The starting design was a nanobody set against an AraC effector-binding domain-containing protein.

The target sequence: MGYVIEMIETEEQPTLIMKAITPVGDLPKILGKAFGDIIGYIMELGEQPIGPAFVGYFNMDMEKLEVEIGFPVSKELPGKGEILAGHIPAGKQVTCMYKGPYMEMPPAYEAITDWMKENGHTPKGVVYEFYYNSPEEVPESELLTKIVFLVA

The starting nanobody: QVQLQESGGGLVMTGGSLRLSCAVSGRISSTYVVAWFRQAPGKEREFVSGMSWSSGSSYSADSVKDRFTISRDKTKNTVYLQMNSLKPEDTAVYYCAAAESVLPPLAIYDGTYDYWGQGTQVTVSS

Here is the predicted structure of the unmutated complex.
């Protein structure tokens, strides 16, 4: 039942992304389209993502949720239309690699929050989730999701 | 698209039990999440318990996790909330809600859910 939580310092990570401001109820449709469009564009460029699909949450206003949706890439690549060159900033992160069903993730978020308080880390208000596989590929017990809090 | 209908509410004494049912009609796929929310008079609607339709994996709010159990019967297309050791503060209208897919940090927010039942009243008397 323990979660592996750690603080790391990272270099800036180039990405290709789409940005959205949306009511939370619309987010699943937006994600599906965005992931498909971005991966298709990466392939058109003759490139490959170097890591998993991700969502970055920049607020928690469920009527106007601000997100970045994308893939990490090995170098800065040009945008096209709604697909933008972006980055995950360099700096301190508190991370947890979660294995299991999405429905059972709330305790992991609670554990990370408690861990940050106990270890003196101040969250910046930005959280990323990296999806290493999907429910279409594996049973829910085998889902791998990395949770990343940007911290000061 | 799904439609949801709650039943099983009523009046019960403190310490008693009730089982709520949520009949699901329409097409429900393996990615669906079904949850129970409740709203007491004058309060915000709050998350009670939720589950993955396919696996039965579940999460319940701390205030009820030792007393309430969510389950489902796929053959009857029905989700249940077994409520034990009921208290007056459990008095509320209980709503069944569903979404086709739910991102991990968002499962406890009512705005995440696209489909809602009409609600069923639970009243716990002392």
């Amino acid at each position: 039942m323990g979660y592996v939580i750690e603080m790391i310092e990272t270099e800036e990570q180039p990405t290709l992304i789409m940005k959205a401001i949306t009511p939370v109820g619309d987010l699943p449709k937006i994600l599906g389209k965005a992931f498909g469009d971005i991966i298709g564009y990466i392939m058109e460029l003759g490139e490959q993502p170097i890591g998993p699909a991700f969502v970055g949450y920049f607020n928690m206003d469920m009527e106007k949720l601000e997100v970045e949706i994308g893939f990490p890439v090995s170098k800065e690549l040009p945008g096209k239309g709604e697909i933008l060159a972006g980055h995950i900033p360099a700096g301190k992160q508190v991370t947890c690699m979660y294995k299991g069903p999405y429905m059972e993730m709330p305790p992991a978020y609670e554990a990370i929050t408690d861990w940050m308080k106990e270890n003196g880390h101040t969250p910046k208000g930005v959280v990323y989730e990296f999806y290493y596989n999907s429910p279409e590929e594996v049973p829910e017990s085998e889902l791998l999701t990395k949770i990343v809090f940007l911290v000061a | 698209q799904v439609q949801l209908q709650e039943s099983g509410g009523g009046l019960v004494m403190t310490g008693g039990s009730l089982r709520l049912s949520c009949a699901v009609s329409g097409r429900i796929s393996s990615t669906y999440v079904v949850a129970w929310f409740r709203q007491a008079p004058g309060k915000e609607r709050e998350f009670v318990s939720g589950m993955s339709w396919s696996s039965g994996s579940s999460y319940s709010a701390d205030s009820v996790k030792d007393r309430f159990t969510i389950s489902r019967d796929k053959t009857k297309n029905t989700v249940y909330l077994q409520m034990n050791s009921l208290k007056p503060e459990d008095t509320a209208v209980y709503y069944c809600a569903a979404a086709e897919s739910v991102l991990p940090p968002l499962a406890i927010y009512d705005g995440t859910y696209d489909y809602w039942g009409q609600g069923t009243q639970v009243t716990v008397s002392s």

Residues are numbered sequentially along each chain, not by an antibody scheme. The nanobody's CDR3 residues L103 to A107 lay against a largely hydrophobic surface that included the target's L31, Y57, M62, Y102 and M103. In CDR2, S52 and S55 hydrogen-bonded to the target's E140, and Y59 to its E110. All structures and binding effects here were computed, and none was tested experimentally.

## Candidate 1: S55I+P105W

The S55I+P105W variant's predicted affinity for the target decreased. S55 had hydrogen-bonded to the target's E140, which an isoleucine side chain cannot do, and P105 in CDR3 had rested against the target's Y57, Y109 and E129. No reliable pose emerged, and either substitution could have been responsible.

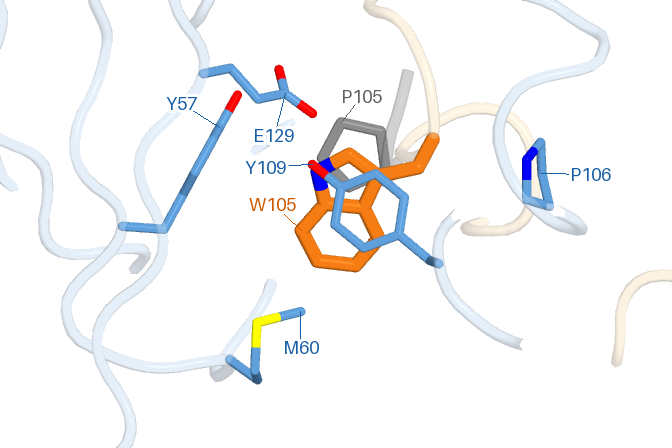
P105W near the target's Y57, Y109 and E129, with the old side chain gray, the new one orange and target residues blue. The close-ups each come from a single predicted structure, whose polar contacts are dashed; some don't hold up in repeat predictions, and the text doesn't count them.

## Candidate 2: S55R

S55R made predicted binding much weaker. Arginine might seem a natural partner for the target's E140, but the variant could not be placed with confidence. Serine's short reach probably suited that hydrogen bond better than a long, charged chain.

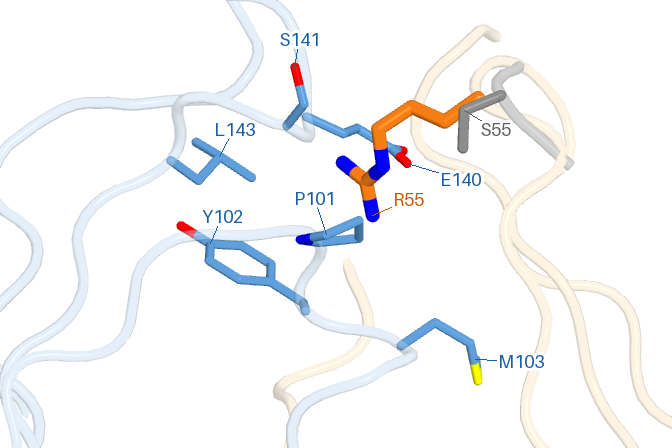
S55R laid onto the earlier pose, near the target's P101 and E140.

## Candidate 3: G50A

For the G50A variant, we expected binding far weaker than the starting design's. This CDR2 glycine only grazed the target's M103, yet adding a methyl group left no dependable pose. The position may have lacked room, though so faint a contact explains little.

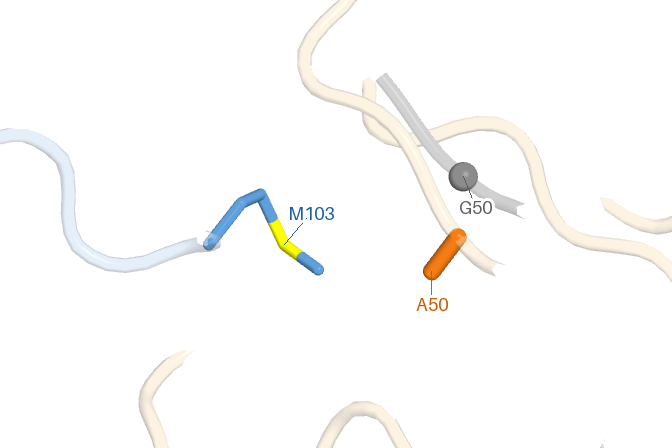
G50A beside the target's M103.

## Candidate 4: S57A

With S57A, computed affinity increased greatly. Alanine lay against the target's P101 and E104, just as serine had. Serine's hydroxyl had shown no hydrogen bond to the target, so removing it perhaps avoided the cost of burying a polar group. This became the best design so far.

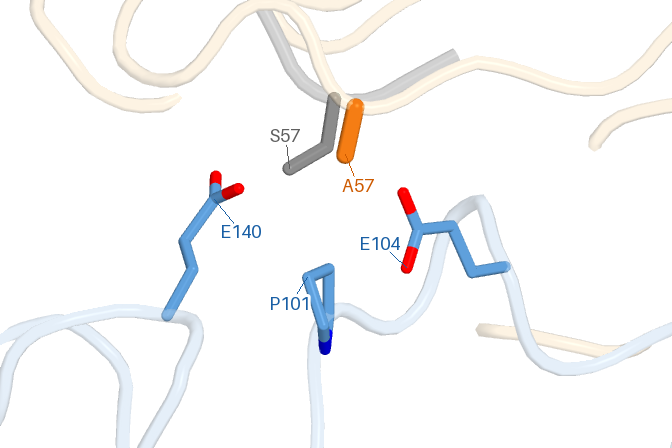
S57A beside the target's P101 and E104.

## Candidate 5: S54P+L103Y

S54P+L103Y made modelled binding much weaker, leaving the pose uncertain. In the best design so far, S54 also hydrogen-bonded to the target's E140, and L103 nestled against the target's L27 and L31. Proline removed a hydroxyl and constrained the backbone, while tyrosine brought a bulky ring to an aliphatic patch. Either could have hurt.

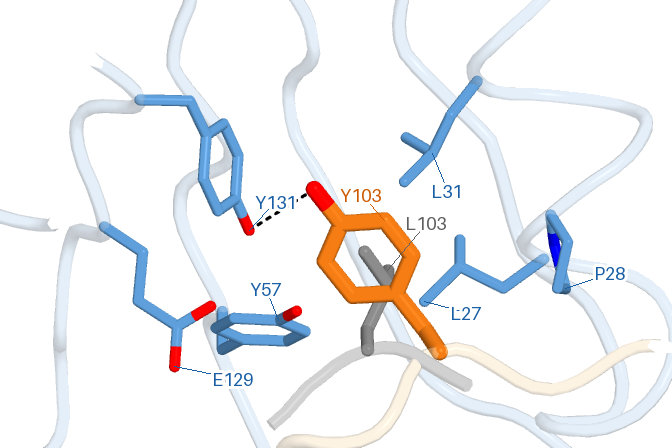
L103Y near the target's L27, L31 and Y131.

## Candidate 6: P105R

For the P105R variant, we expected binding far weaker than that of the best design so far. Proline had sat against the target's Y57 and E129, whereas the arginine variant had no trustworthy pose. The contacts offered no explanation for the loss in this background.

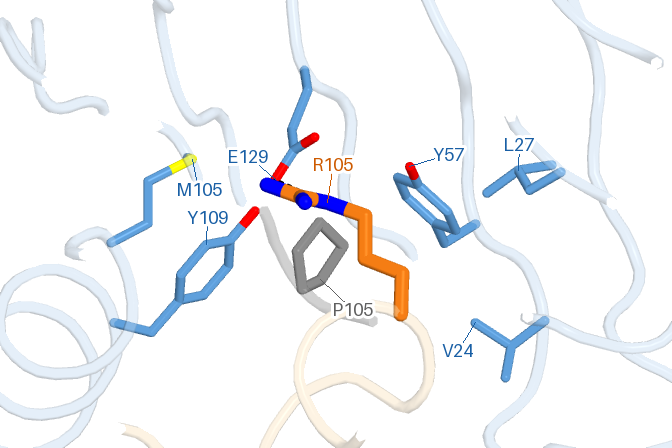
P105R near the target's Y57, Y109 and E129.

## Candidate 7: Y59M+V102Y

The Y59M+V102Y variant's predicted affinity decreased. Methionine still touched the target's M103 and P106, but lost tyrosine's contact with P107 and its hydrogen bond to E110. In CDR3, V102 had only brushed the target's Y102; the new tyrosine leaned on the target's Y102 and M103 and hydrogen-bonded to the latter's backbone. Meanwhile, the nanobody's P104 and P105 lost contact with the target's E129, and P105 also left the target's Y57. The losses apparently outweighed the gains.

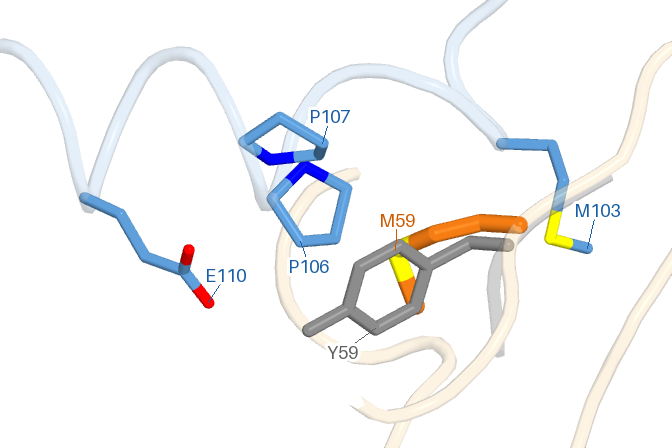
Y59M beside the target's M103, P106, P107 and E110.

## Candidate 8: S101N+G111Q

S101N+G111Q made predicted binding stronger. Both sat in CDR3, where N101, like the serine, hardly reached the target's P28. Q111 gave up glycine's backbone hydrogen bond with the target's G25 and lay against M62 instead. The nanobody's L103 traded the target's L27 for Y131, and S55 gained packing against the target's E140. This suggested a subtle reseating, though neither substitution could be credited alone. Both were kept, along with S57A.

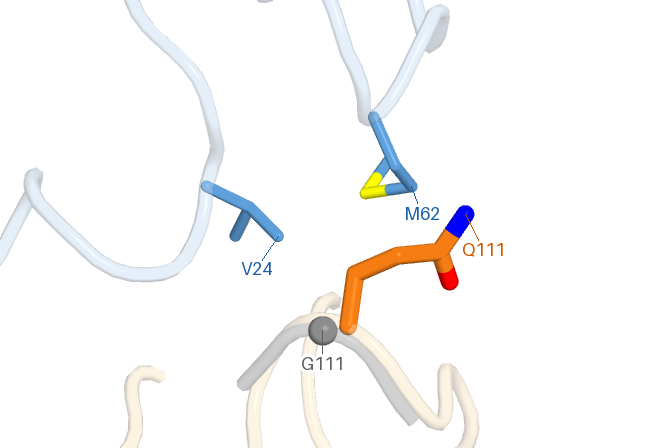
G111Q beside the target's V24 and M62.

## Candidate 9: S52E

For the S52E variant, we expected binding far weaker than that of the best design so far. Serine had hydrogen-bonded to the target's E140. Glutamate reached the backbone of the target's Y102 and M103 and pressed against M103 and E140, putting like charges together. The nanobody's S54 also lost its bond to E140, and L103 left the target's Y131. Repulsion plausibly contributed.

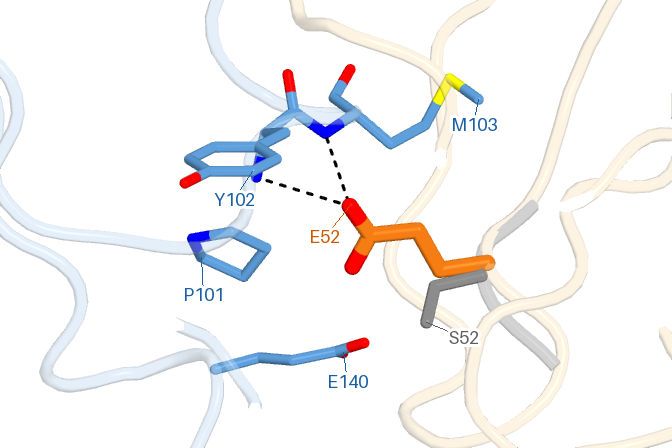
S52E among the target's Y102, M103 and E140.

## Candidate 10: S52D

With S52D, computed affinity decreased, though less severely than with glutamate. Aspartate hydrogen-bonded to the backbone of the target's M103 and touched M103 and E140. Again an acid faced an acid, and both S52's and S54's bonds to E140 were gone. The shorter chain perhaps disturbed its surroundings less.

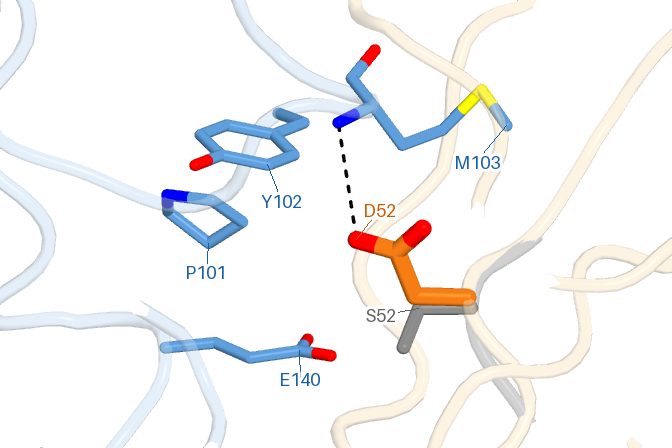
S52D beside the target's M103 and E140.

## Candidate 11: S52N+A57I

S52N+A57I made predicted binding much weaker, with no convincing pose. Asparagine was neutral but larger than the serine that had bonded to the target's E140. Isoleucine added branched bulk where alanine had met the target's P101 and E104. Crowding at either position was plausible.

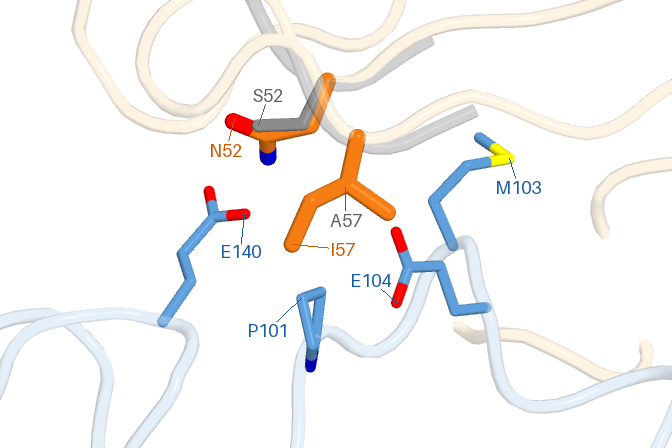
S52N+A57I laid onto the earlier pose, near the target's P101, E104 and E140.

## Candidate 12: Y59W

For the Y59W variant, we expected binding to fall far below that of the best design so far. Tyrosine had covered the target's M103, P106 and P107 while its hydroxyl reached E110. Tryptophan gave no reliable pose, perhaps because its broader ring could not reproduce that combination.

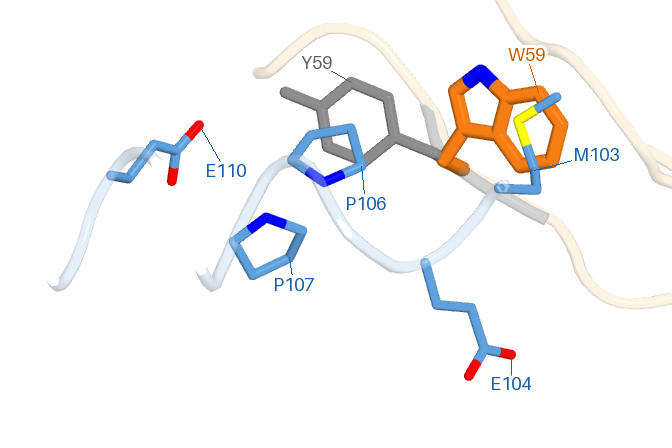
Y59W laid onto the earlier pose, near the target's M103, P106, P107 and E110.

## Candidate 13: L103I+Y109F

The L103I+Y109F variant's modelled affinity decreased sharply, and its placement was uncertain. In CDR3, L103 had fitted against the target's L31 and Y131, and the nanobody's Y109 against the target's M60 and M62. Moving a branch and removing a hydroxyl were both conservative changes, and the contacts did not reveal which mattered.

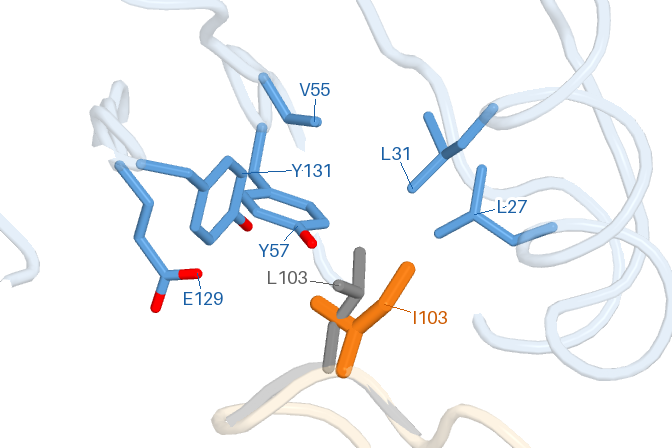
L103I near the target's L31 and Y131.

## Candidate 14: P104F

P104F made predicted binding much weaker. This CDR3 proline had tucked against the target's Y102, M105 and E129, and phenylalanine yielded no credible pose. Proline's compact ring may have both fitted the space and held the loop in shape.

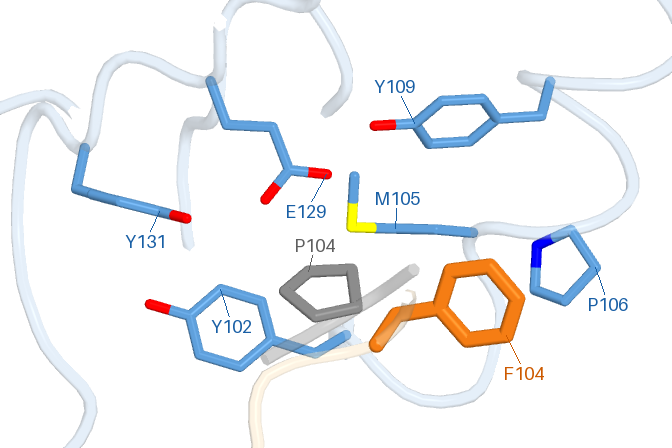
P104F near the target's Y102, M105 and E129.

## Candidate 15: L103S

For the L103S variant, we expected far weaker binding than for the best design so far. A small polar serine could hardly replace leucine against the target's L31 and Y131, and the pose became unreliable. Leucine's hydrophobic surface, and possibly its exact shape, seemed to matter.

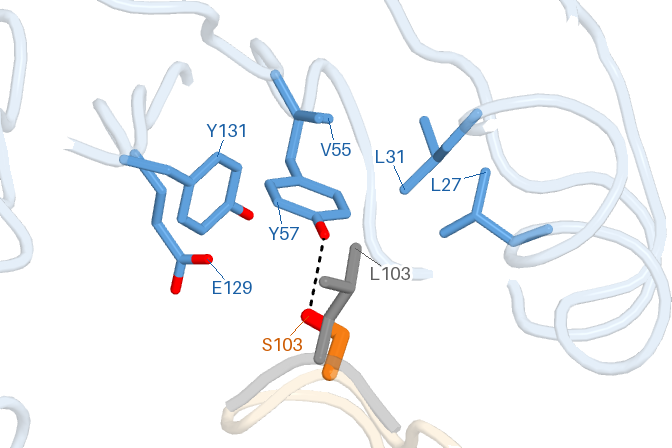
L103S near the target's L31 and Y131.

## Candidate 16: S52V+Y59V

With S52V+Y59V, computed affinity decreased steeply, and no dependable pose remained. The valines removed the hydroxyls that had bonded to the target's E140 and E110, along with the ring that had covered its M103, P106 and P107. Either loss might have sufficed.

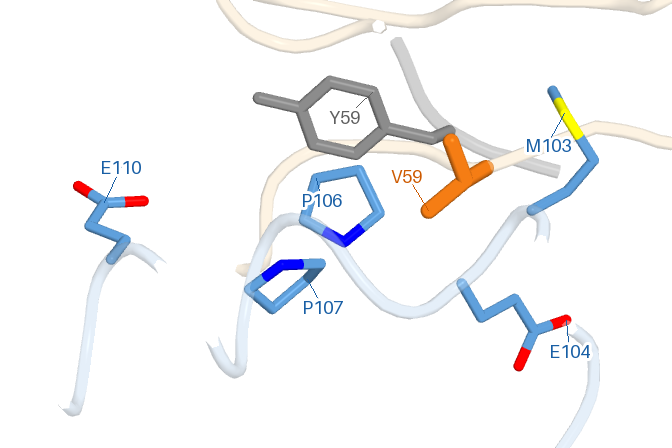
Y59V near the target's M103, P107 and E110.

## Candidate 17: P105R

P105R, now in the background containing S101N+G111Q, made predicted binding stronger. Proline had touched the target's Y57 and E129. Arginine, whose long chain can lie along hydrophobic surfaces, packed against the target's Y57, M60, Y109 and V127, while its backbone hydrogen-bonded to E129. The nanobody's I108 gained contact with the target's P106, and V33 lost the target's M103. The substitution was kept. Its opposite result in candidate 6 suggested that S101N+G111Q had helped the loop accommodate it.

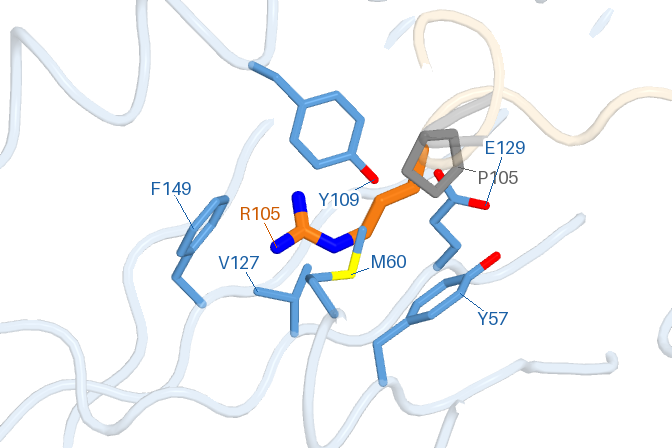
P105R among the target's Y57, M60, Y109, V127 and E129.

## What the predictions favored

The best design overall carried S57A+S101N+P105R+G111Q. It had a confidently modelled interface and was predicted to bind far better than the starting design.

The final nanobody: QVQLQESGGGLVMTGGSLRLSCAVSGRISSTYVVAWFRQAPGKEREFVSGMSWSSGASYSADSVKDRFTISRDKTKNTVYLQMNSLKPEDTAVYYCAAAENVLPRLAIYDQTYDYWGQGTQVTVSS

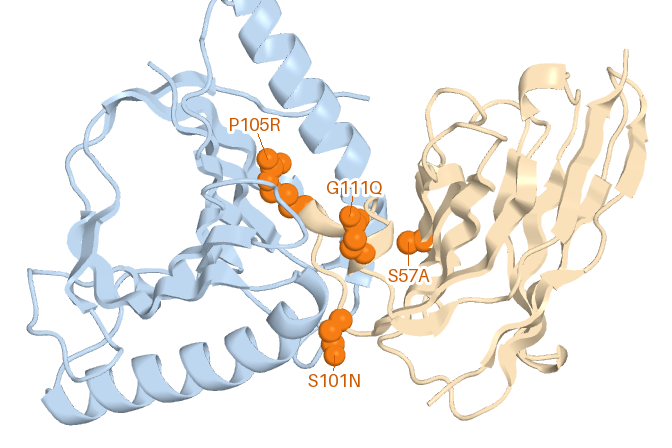
The final complex, with the target pale blue, the nanobody pale orange and the side chains changed from the start as orange spheres.

In CDR2, the predictions favored small side chains: serines at 52, 54 and 55 to hydrogen-bond with the target's E140, glycine at 50, and alanine at 57 against the target's P101 and E104. Tyrosine suited position 59, covering the target's M103, P106 and P107 while bonding to E110.

In CDR3, they favored leucine at 103 against the target's L31 and Y131, and proline at 104 against the target's Y102 and M105. The nanobody's L106, Y109 and Q111 gathered around the target's M62. Arginine at 105 extended the packing, but helped only with N101 and Q111 present.

The predictions argued against acids facing the target's E140, added bulk at nanobody positions 50, 55 and 104, a small polar residue at 103, and replacing Y59, even with another aromatic.